The binder covers a largely nonpolar patch on a glutaredoxin domain-containing protein from Oceanithermus, made up of one face of a helix near the C-terminus and the neighboring loops. It is a nanobody of 119 residues, numbered sequentially rather than by an antibody scheme. All structures and binding outcomes here are computed, not measured.

Target: MNPPEVVLLTAPGCRRSERVRRAFKRAGLPFRELPLDDPEGARIAAEHRILASPGILVCGQPVGVFELFPECRFDPARLAARLKEVAPC

Starting nanobody: QVQLAETGGGLVQPGGARTLSCAASESADNIYYWGWYRQAPGKPRELVAEIFRSGLKVYGDSLKGRFTISRDNAANTVNLQMNNLAPEDTALYYCNAMFIIRGGKYLYWGQGTQVTVSS

Co-folded model of the target and the binder:
């Protein structure tokens, strides 16, 4: 199975996870959410050495939250550029 | 060889609306992203809108929310709804599409369709 284009790793009660989830939904972005207390989410976080929530993967590659949220706002053009760089997935 | 064909251009009054359509000669299932660009005389070509297979949409900065991109995979088309048109929107509008074929990336462009907003 190919990984989904965007995966969001989240922690319960994490305000940054909620903000990113909301921004993705507002932008109409399909994504797969994996909680970090789920075995698959924990494995992916360990594999990529993701130490903070939320984690973002684009085509299986970790992407920093600030890369996609310049000046604390979601920039779909930054995500599109990363998708063009790493795709297909 | 993939071909992309734009339709819907023409003369329109300020404040008017128009829908551009781009048809692909090959299955849209193989298109990773496709979108719209425009070029006015004396200006560089600029992004108008693009849509990814995932549903991600990106719009050019200068559009002020007046344009909407959508795709219809059954019809093998991408559409651009343009509202509240102004003379500054006068340009040759092109579609393009990135096809993924056996892991290769192939970008194709249409010939363009002229949109002219009179005053």
């Amino acid at each position: 199975m190919n990984p989904p284009e965007v995966v969001l790793l989240t922690a319960p009660g994490c305000r940054r996870s909620e903000r990113v989830r909301r921004a993705f939904k507002r932008a109409g972005l399909p994504f797969r959410e994996l909680p970090l207390d789920d075995p698959e989410g924990a494995r992916i976080a360990a594999e990529h050495r993701i130490l903070a929530s939320p984690g973002i993967l684009v085509c299986g590659q970790p992407v920093g939250v600030f890369e996609l949220f310049p000046e604390c706002r979601f920039d779909p053009a930054r995500l599109a550029a990363r998708l063009k760089e790493v795709a297909p997935c | 060889q993939v071909q992309l064909a734009e339709t819907g251009g023409g003369l329109v009054q300020p404040g008017g609306a128009r829908t551009l359509s781009c048809a692909a000669s090959e299955s849209a299932d193989n298109i990773y992203y496709w979108g719209w660009y425009r070029q006015a005389p004396g200006k560089p070509r600029e992004l108008v809108a693009e849509i990814f297979r995932s549903g991600l949409k990106v719009y050019g900065d200068s559009l002020k929310g007046r344009f909407t991109i959508s795709r219809d995979n059954a019809a093998n088309t991408v559409n651009l709804q343009m509202n509240n048109l102004a003379p500054e929107d006068t340009a040759l509008y092109y579609c393009n599409a990135m096809f993924i074929i056996r892991g290769g990336k192939y970008l194709y462009w249409g010939q363009g369709t002229q949109v002219t907003v009179s005053s």

Substitutions always refer to the binder, and each step is made on the current lead and compared with it.

Q: In CDR2, F52 rests on the target's A80, L83 and K84, and L56 on L29, L79 and A80. K105 in CDR3 hydrogen-bonds to the backbone of target A87. What is the predicted effect of F52V, L56V and K105W on binding?

A: Decline, and a large one. No reliable binding mode emerges. The smaller valines may leave gaps against the helix, but these substitutions cannot be judged separately.

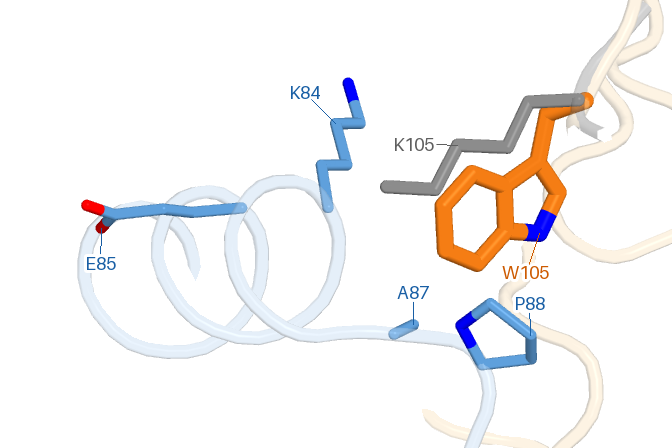
K105W, overlaid on the earlier pose, near target K84, A87 and P88, with the old side chain gray, the new one orange and the target blue. Only one of the repeated predictions is pictured each time, with dashes for its possible hydrogen bonds; a bond that most other predictions lack is treated as absent in the text.

Q: S54 in CDR2 touches and hydrogen-bonds to target E5. How does S54F change predicted affinity?

A: It raises it. The ring gives up the hydrogen bond but lies against E5, L29, P30 and L83, probably burying nonpolar surface that serine cannot reach. This becomes the current lead.

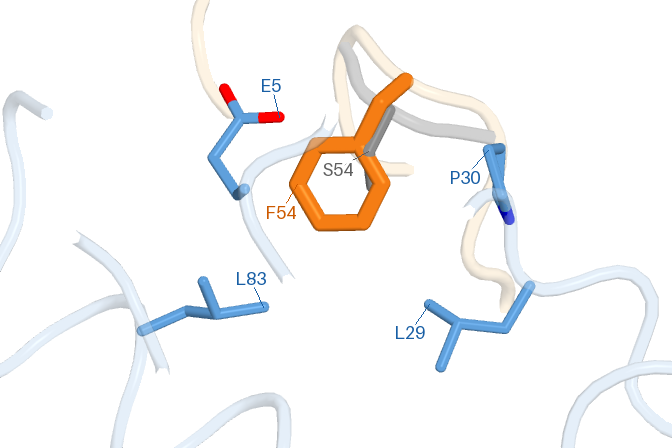
S54F beside target E5, L29, P30 and L83.

Q: F54 now fills that site, Y32 in CDR1 touches target A87, and V58 in CDR2 meets P76 and A77. If I introduce Y32L, F54N and V58M, does predicted binding go down?

A: Yes, sharply, and the model cannot place the binder with confidence. Polar asparagine plausibly suits the site poorly, though the other substitutions may contribute.

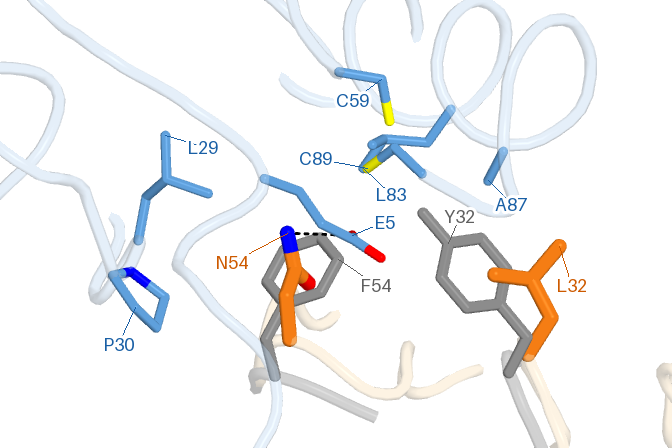
F54N and Y32L with target E5, L29, P30, L83 and A87.

Q: What word describes the predicted effect of F54D alone, replacing the ring that covers target E5, L29, P30 and L83?

A: Decline, again severe, with no dependable pose. Aspartate likely pays for placing a negative charge on nonpolar surface beside the acidic E5.

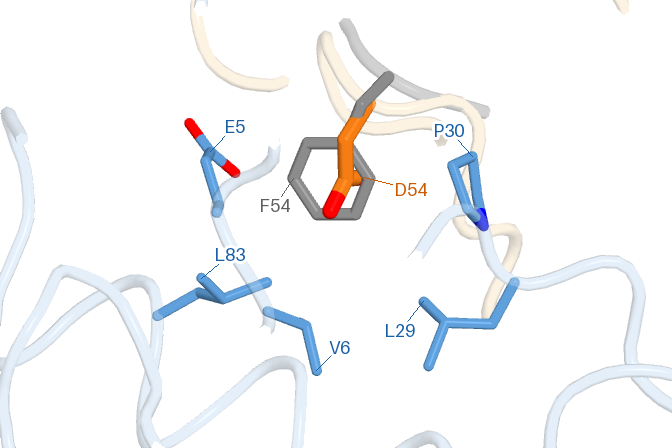
F54D near target E5, L29, P30 and L83.

Q: F52 lies on target A80, L83 and K84, while G104 in CDR3 makes no lasting contact. How do F52W and G104R change modelled affinity?

A: They raise it, and both are kept. W52 has the same partners, R104 has no steady one, and the binder's Y32 gains target P88. The broader ring may cover the helix better, although neither substitution is tested alone.

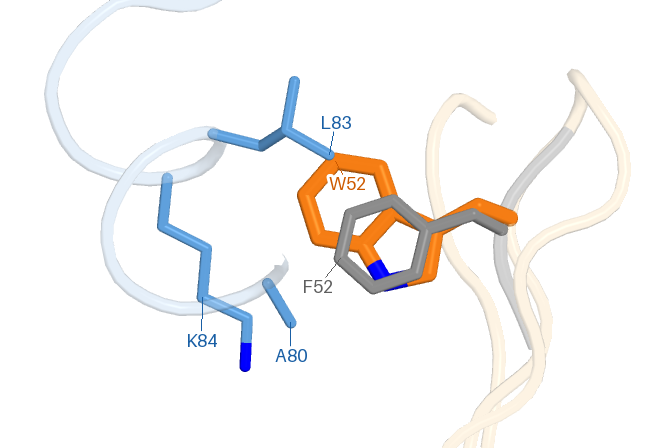
F52W against target A80, L83 and K84.

Q: W52 and V58 sit on the target helix, and I100 in CDR3 touches target P88. If I introduce W52V, V58M and I100M, does computed binding fall?

A: Yes, steeply, leaving no trustworthy pose. Losing the large ring is a plausible cause, but the methionines could also be responsible.

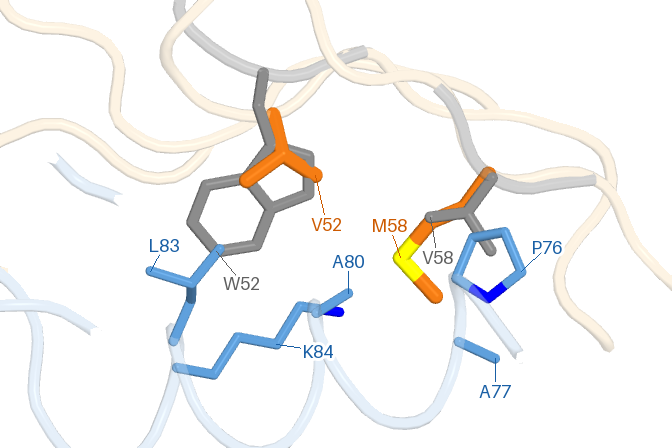
W52V and V58M, overlaid on the earlier pose, near target P76, A77, A80, L83 and K84.

Q: L56 nestles among target L29, L79 and A80. What is predicted for binding with L56Y?

A: Decline. Tyrosine keeps L29 and L79 and adds P76, with a hydrogen bond to its backbone, but loses A80. The binder's Y32 also gains a hydrogen bond to target E5. Shape seems to matter more here than extra polar bonds.

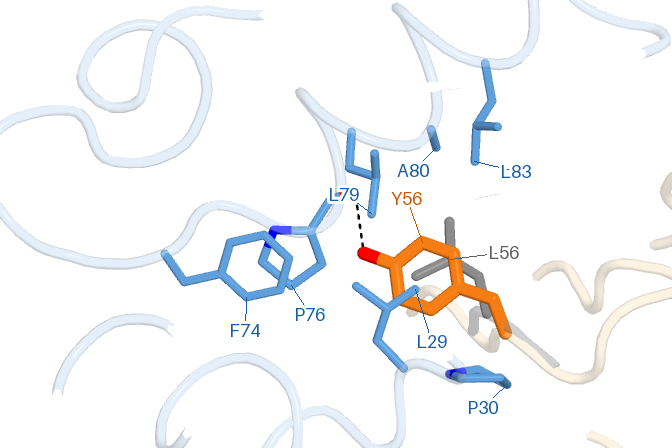
L56Y among target L29, P76, L79 and A80.

Q: W52 and V58 contact the target helix, and F54 the site around L29 and P30. How do W52M, F54W and V58M change expected affinity?

A: They lower it greatly, and no convincing complex forms in the model. All remain hydrophobic, so that property alone appears insufficient. V58M has featured in several large declines, but never by itself.

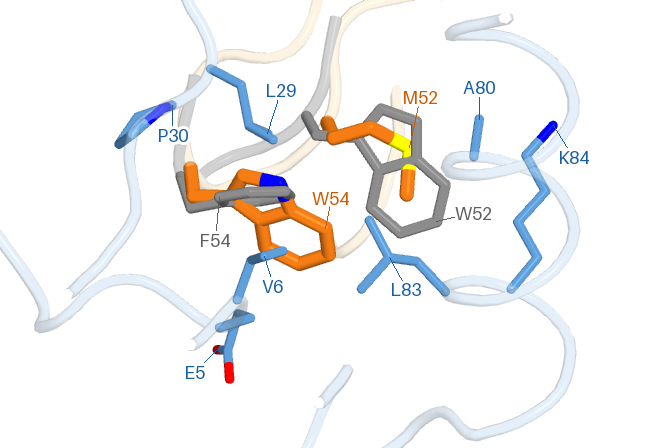
F54W and W52M with target L29, P30, A80, L83 and K84.

Q: I100 leans on target P88. If I introduce I100L, does predicted binding go down?

A: No, it goes up, and L100 joins the current lead. It still touches P88, and now the binder's K105 does too. Moving the side chain's branch outward may let CDR3 settle around the proline.

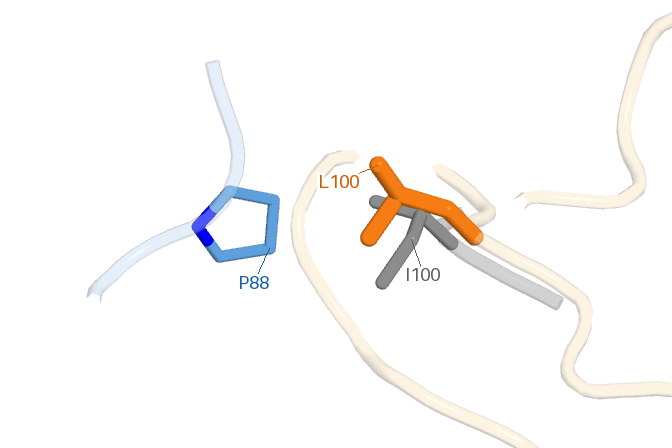
I100L beside target P88.

Q: Y32 touches target P88, whereas R53 in CDR2 and L107 in CDR3 have no stable partner. Which word fits the modelled effect of Y32W, R53K and L107E on binding?

A: Decline. W32 reaches both A87 and P88, while K53 and E107 make no regular contact. These contacts do not explain the loss.

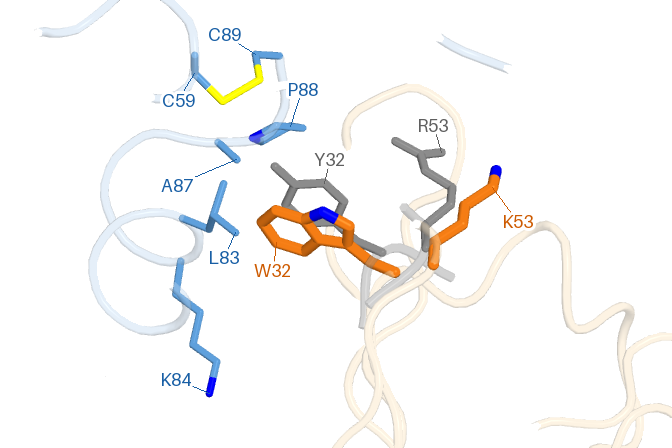
Y32W and R53K near target L83, K84, A87 and P88.

Q: W52 covers target A80, L83 and K84, F54 sits beside L29 and P30, and G55 grazes P30. How do W52F, F54G and G55D change predicted affinity?

A: They lower it. F52 keeps the helix contacts and adds P4, but G54 only skims the target and D55 has no steady partner. The binder's R53 picks up M1 and N2, while L56 loses A80. Contacts with the target's N-terminus apparently cannot make up for the lost packing.

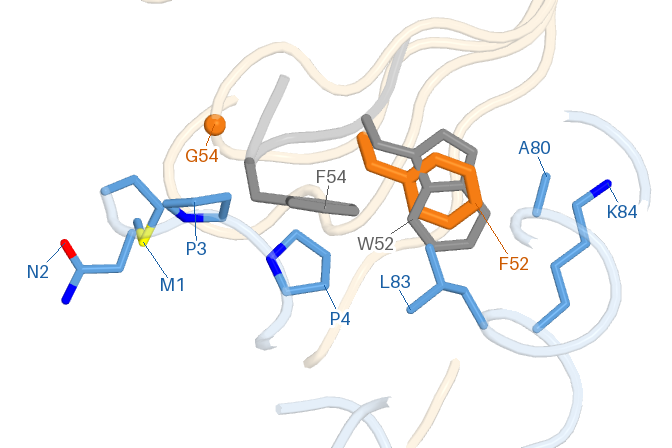
W52F and F54G near target M1 to P4, A80, L83 and K84.

Q: L100 rests against target P88. If I introduce L100F, does computed binding weaken?

A: Yes, it drops. Phenylalanine reaches only the same proline, so its rigid bulk may fit less well while adding no partner.

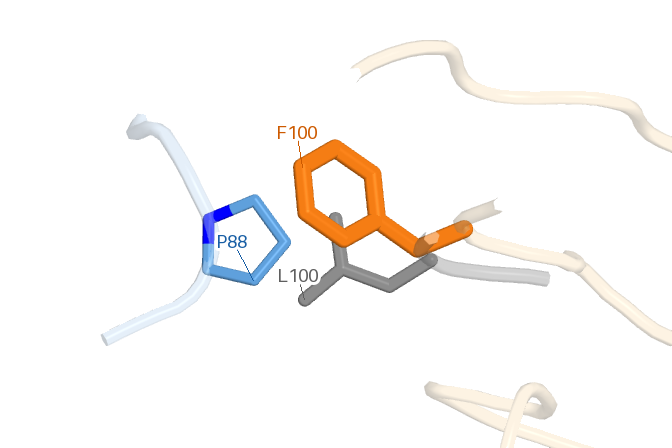
L100F beside target P88.

Q: F54 spans target E5, L29, P30 and L83. What does the model predict for binding with F54L?

A: Decline. Leucine holds E5 and L83 but loses L29 and P30. Spanning this site probably takes the reach of a ring as well as nonpolar character.

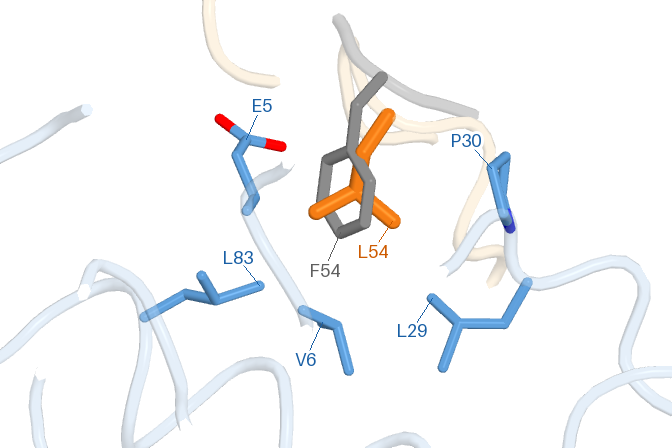
F54L near target E5, L29, P30 and L83.

Q: Y32 contacts target P88. How does Y32W alone change expected affinity?

A: It leaves it about unchanged, so the current lead stands. Either ring meets P88. This suggests that the earlier decline with Y32W involved R53K, L107E or the combination.

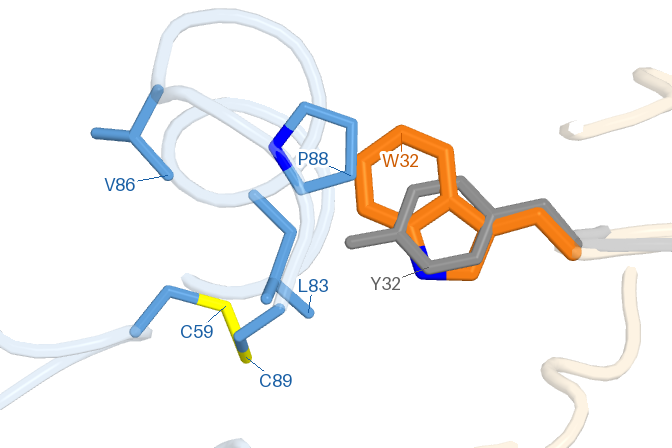
Y32W near target V86 and P88.

Q: L56 fits against target L29, L79 and A80. If I introduce L56I, does predicted binding go down?

A: Yes, by a large margin. Like tyrosine, isoleucine touches L29, P76 and L79 but misses A80. It is the same size as leucine, which points to branching as the problem, though the contacts hardly explain so large a drop.

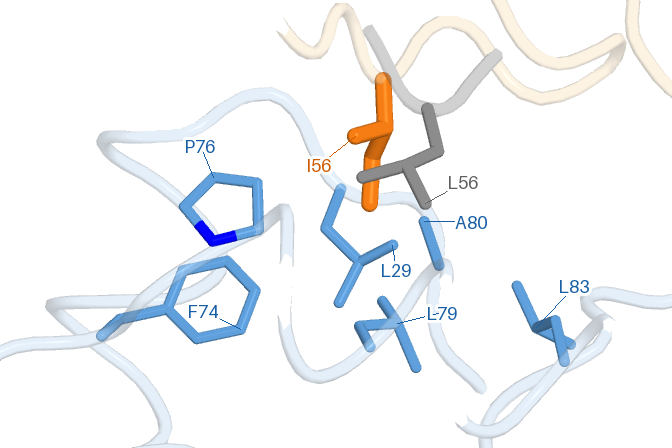
L56I among target L29, P76, L79 and A80.

Q: In CDR1, D29 has no persistent contact and Y32 touches target P88. What verdict gives the predicted effect of D29S and Y32W on binding?

A: None, or nearly so, and neither is kept. W32 stays on P88 and S29 finds no partner, so the binder's charge at position 29 seems unimportant.

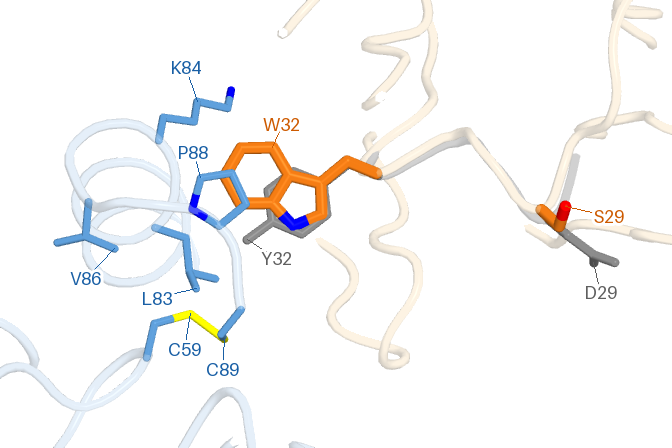
Y32W and D29S, with target V86 and P88 drawn.

Q: I31 in CDR1 has no steady contact, Y32 meets target P88, and K57 in CDR2 just brushes target P76. How do I31V, Y32W and K57I change modelled affinity?

A: They raise it, and all are carried forward. Their contacts stay the same and leave the gain unexplained. Since Y32W alone is neutral, I31V, K57I or the combination may help indirectly, perhaps by steadying the loops.

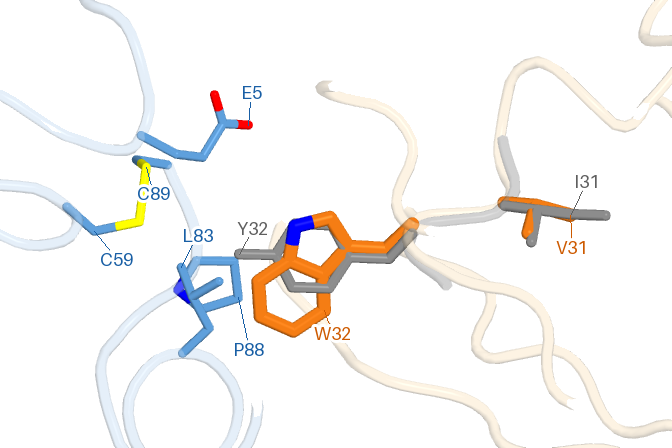
Y32W and I31V near target E5, L83 and P88.

Q: E50 in CDR2 forms a salt bridge with target K84. If I introduce E50S, does predicted binding go down?

A: Yes, drastically, and the pose becomes uncertain. Short, neutral serine cannot supply the opposite charge, which suggests that this salt bridge anchors the interface.

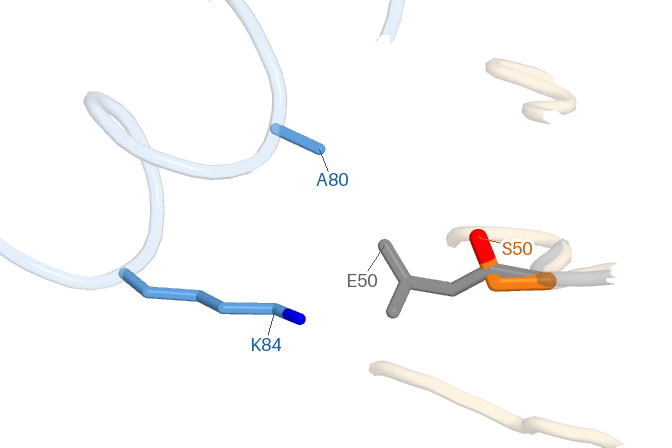
E50S, overlaid on the earlier pose, near target A80 and K84.

The best design overall carries I31V, Y32W, F52W, S54F, K57I, I100L and G104R. It is predicted to bind far better than the starting nanobody, with a confidently modelled interface.

Final nanobody: QVQLAETGGGLVQPGGARTLSCAASESADNVWYWGWYRQAPGKPRELVAEIWRFGLIVYGDSLKGRFTISRDNAANTVNLQMNNLAPEDTALYYCNAMFLIRGRKYLYWGQGTQVTVSS

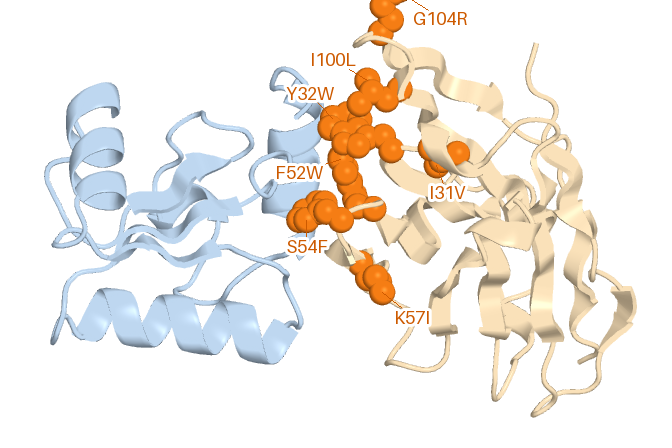
The final complex, with the target pale blue, the binder pale orange and side chains that differ from the start as orange spheres.

Against this target, the predictions favor a closely fitted nonpolar CDR2 beside a salt bridge. Binder position 50 needs its glutamate for target K84, which Y33 also contacts. Position 52 suits a large aromatic over A80, L83 and K84, position 54 a phenylalanine reaching L29, P30 and L83, and position 56 a leucine that keeps A80. V58 covers P76 and A77, though its importance is not tested separately. Around target P88, the model prefers leucine at 100 and accepts tyrosine or tryptophan at 32, while K105 touches the proline and hydrogen-bonds to the backbone of K84.

The predictions argue against removing the charge at 50, placing an acid or a smaller side chain at 54, using isoleucine or tyrosine at 56, and enlarging 100 to phenylalanine.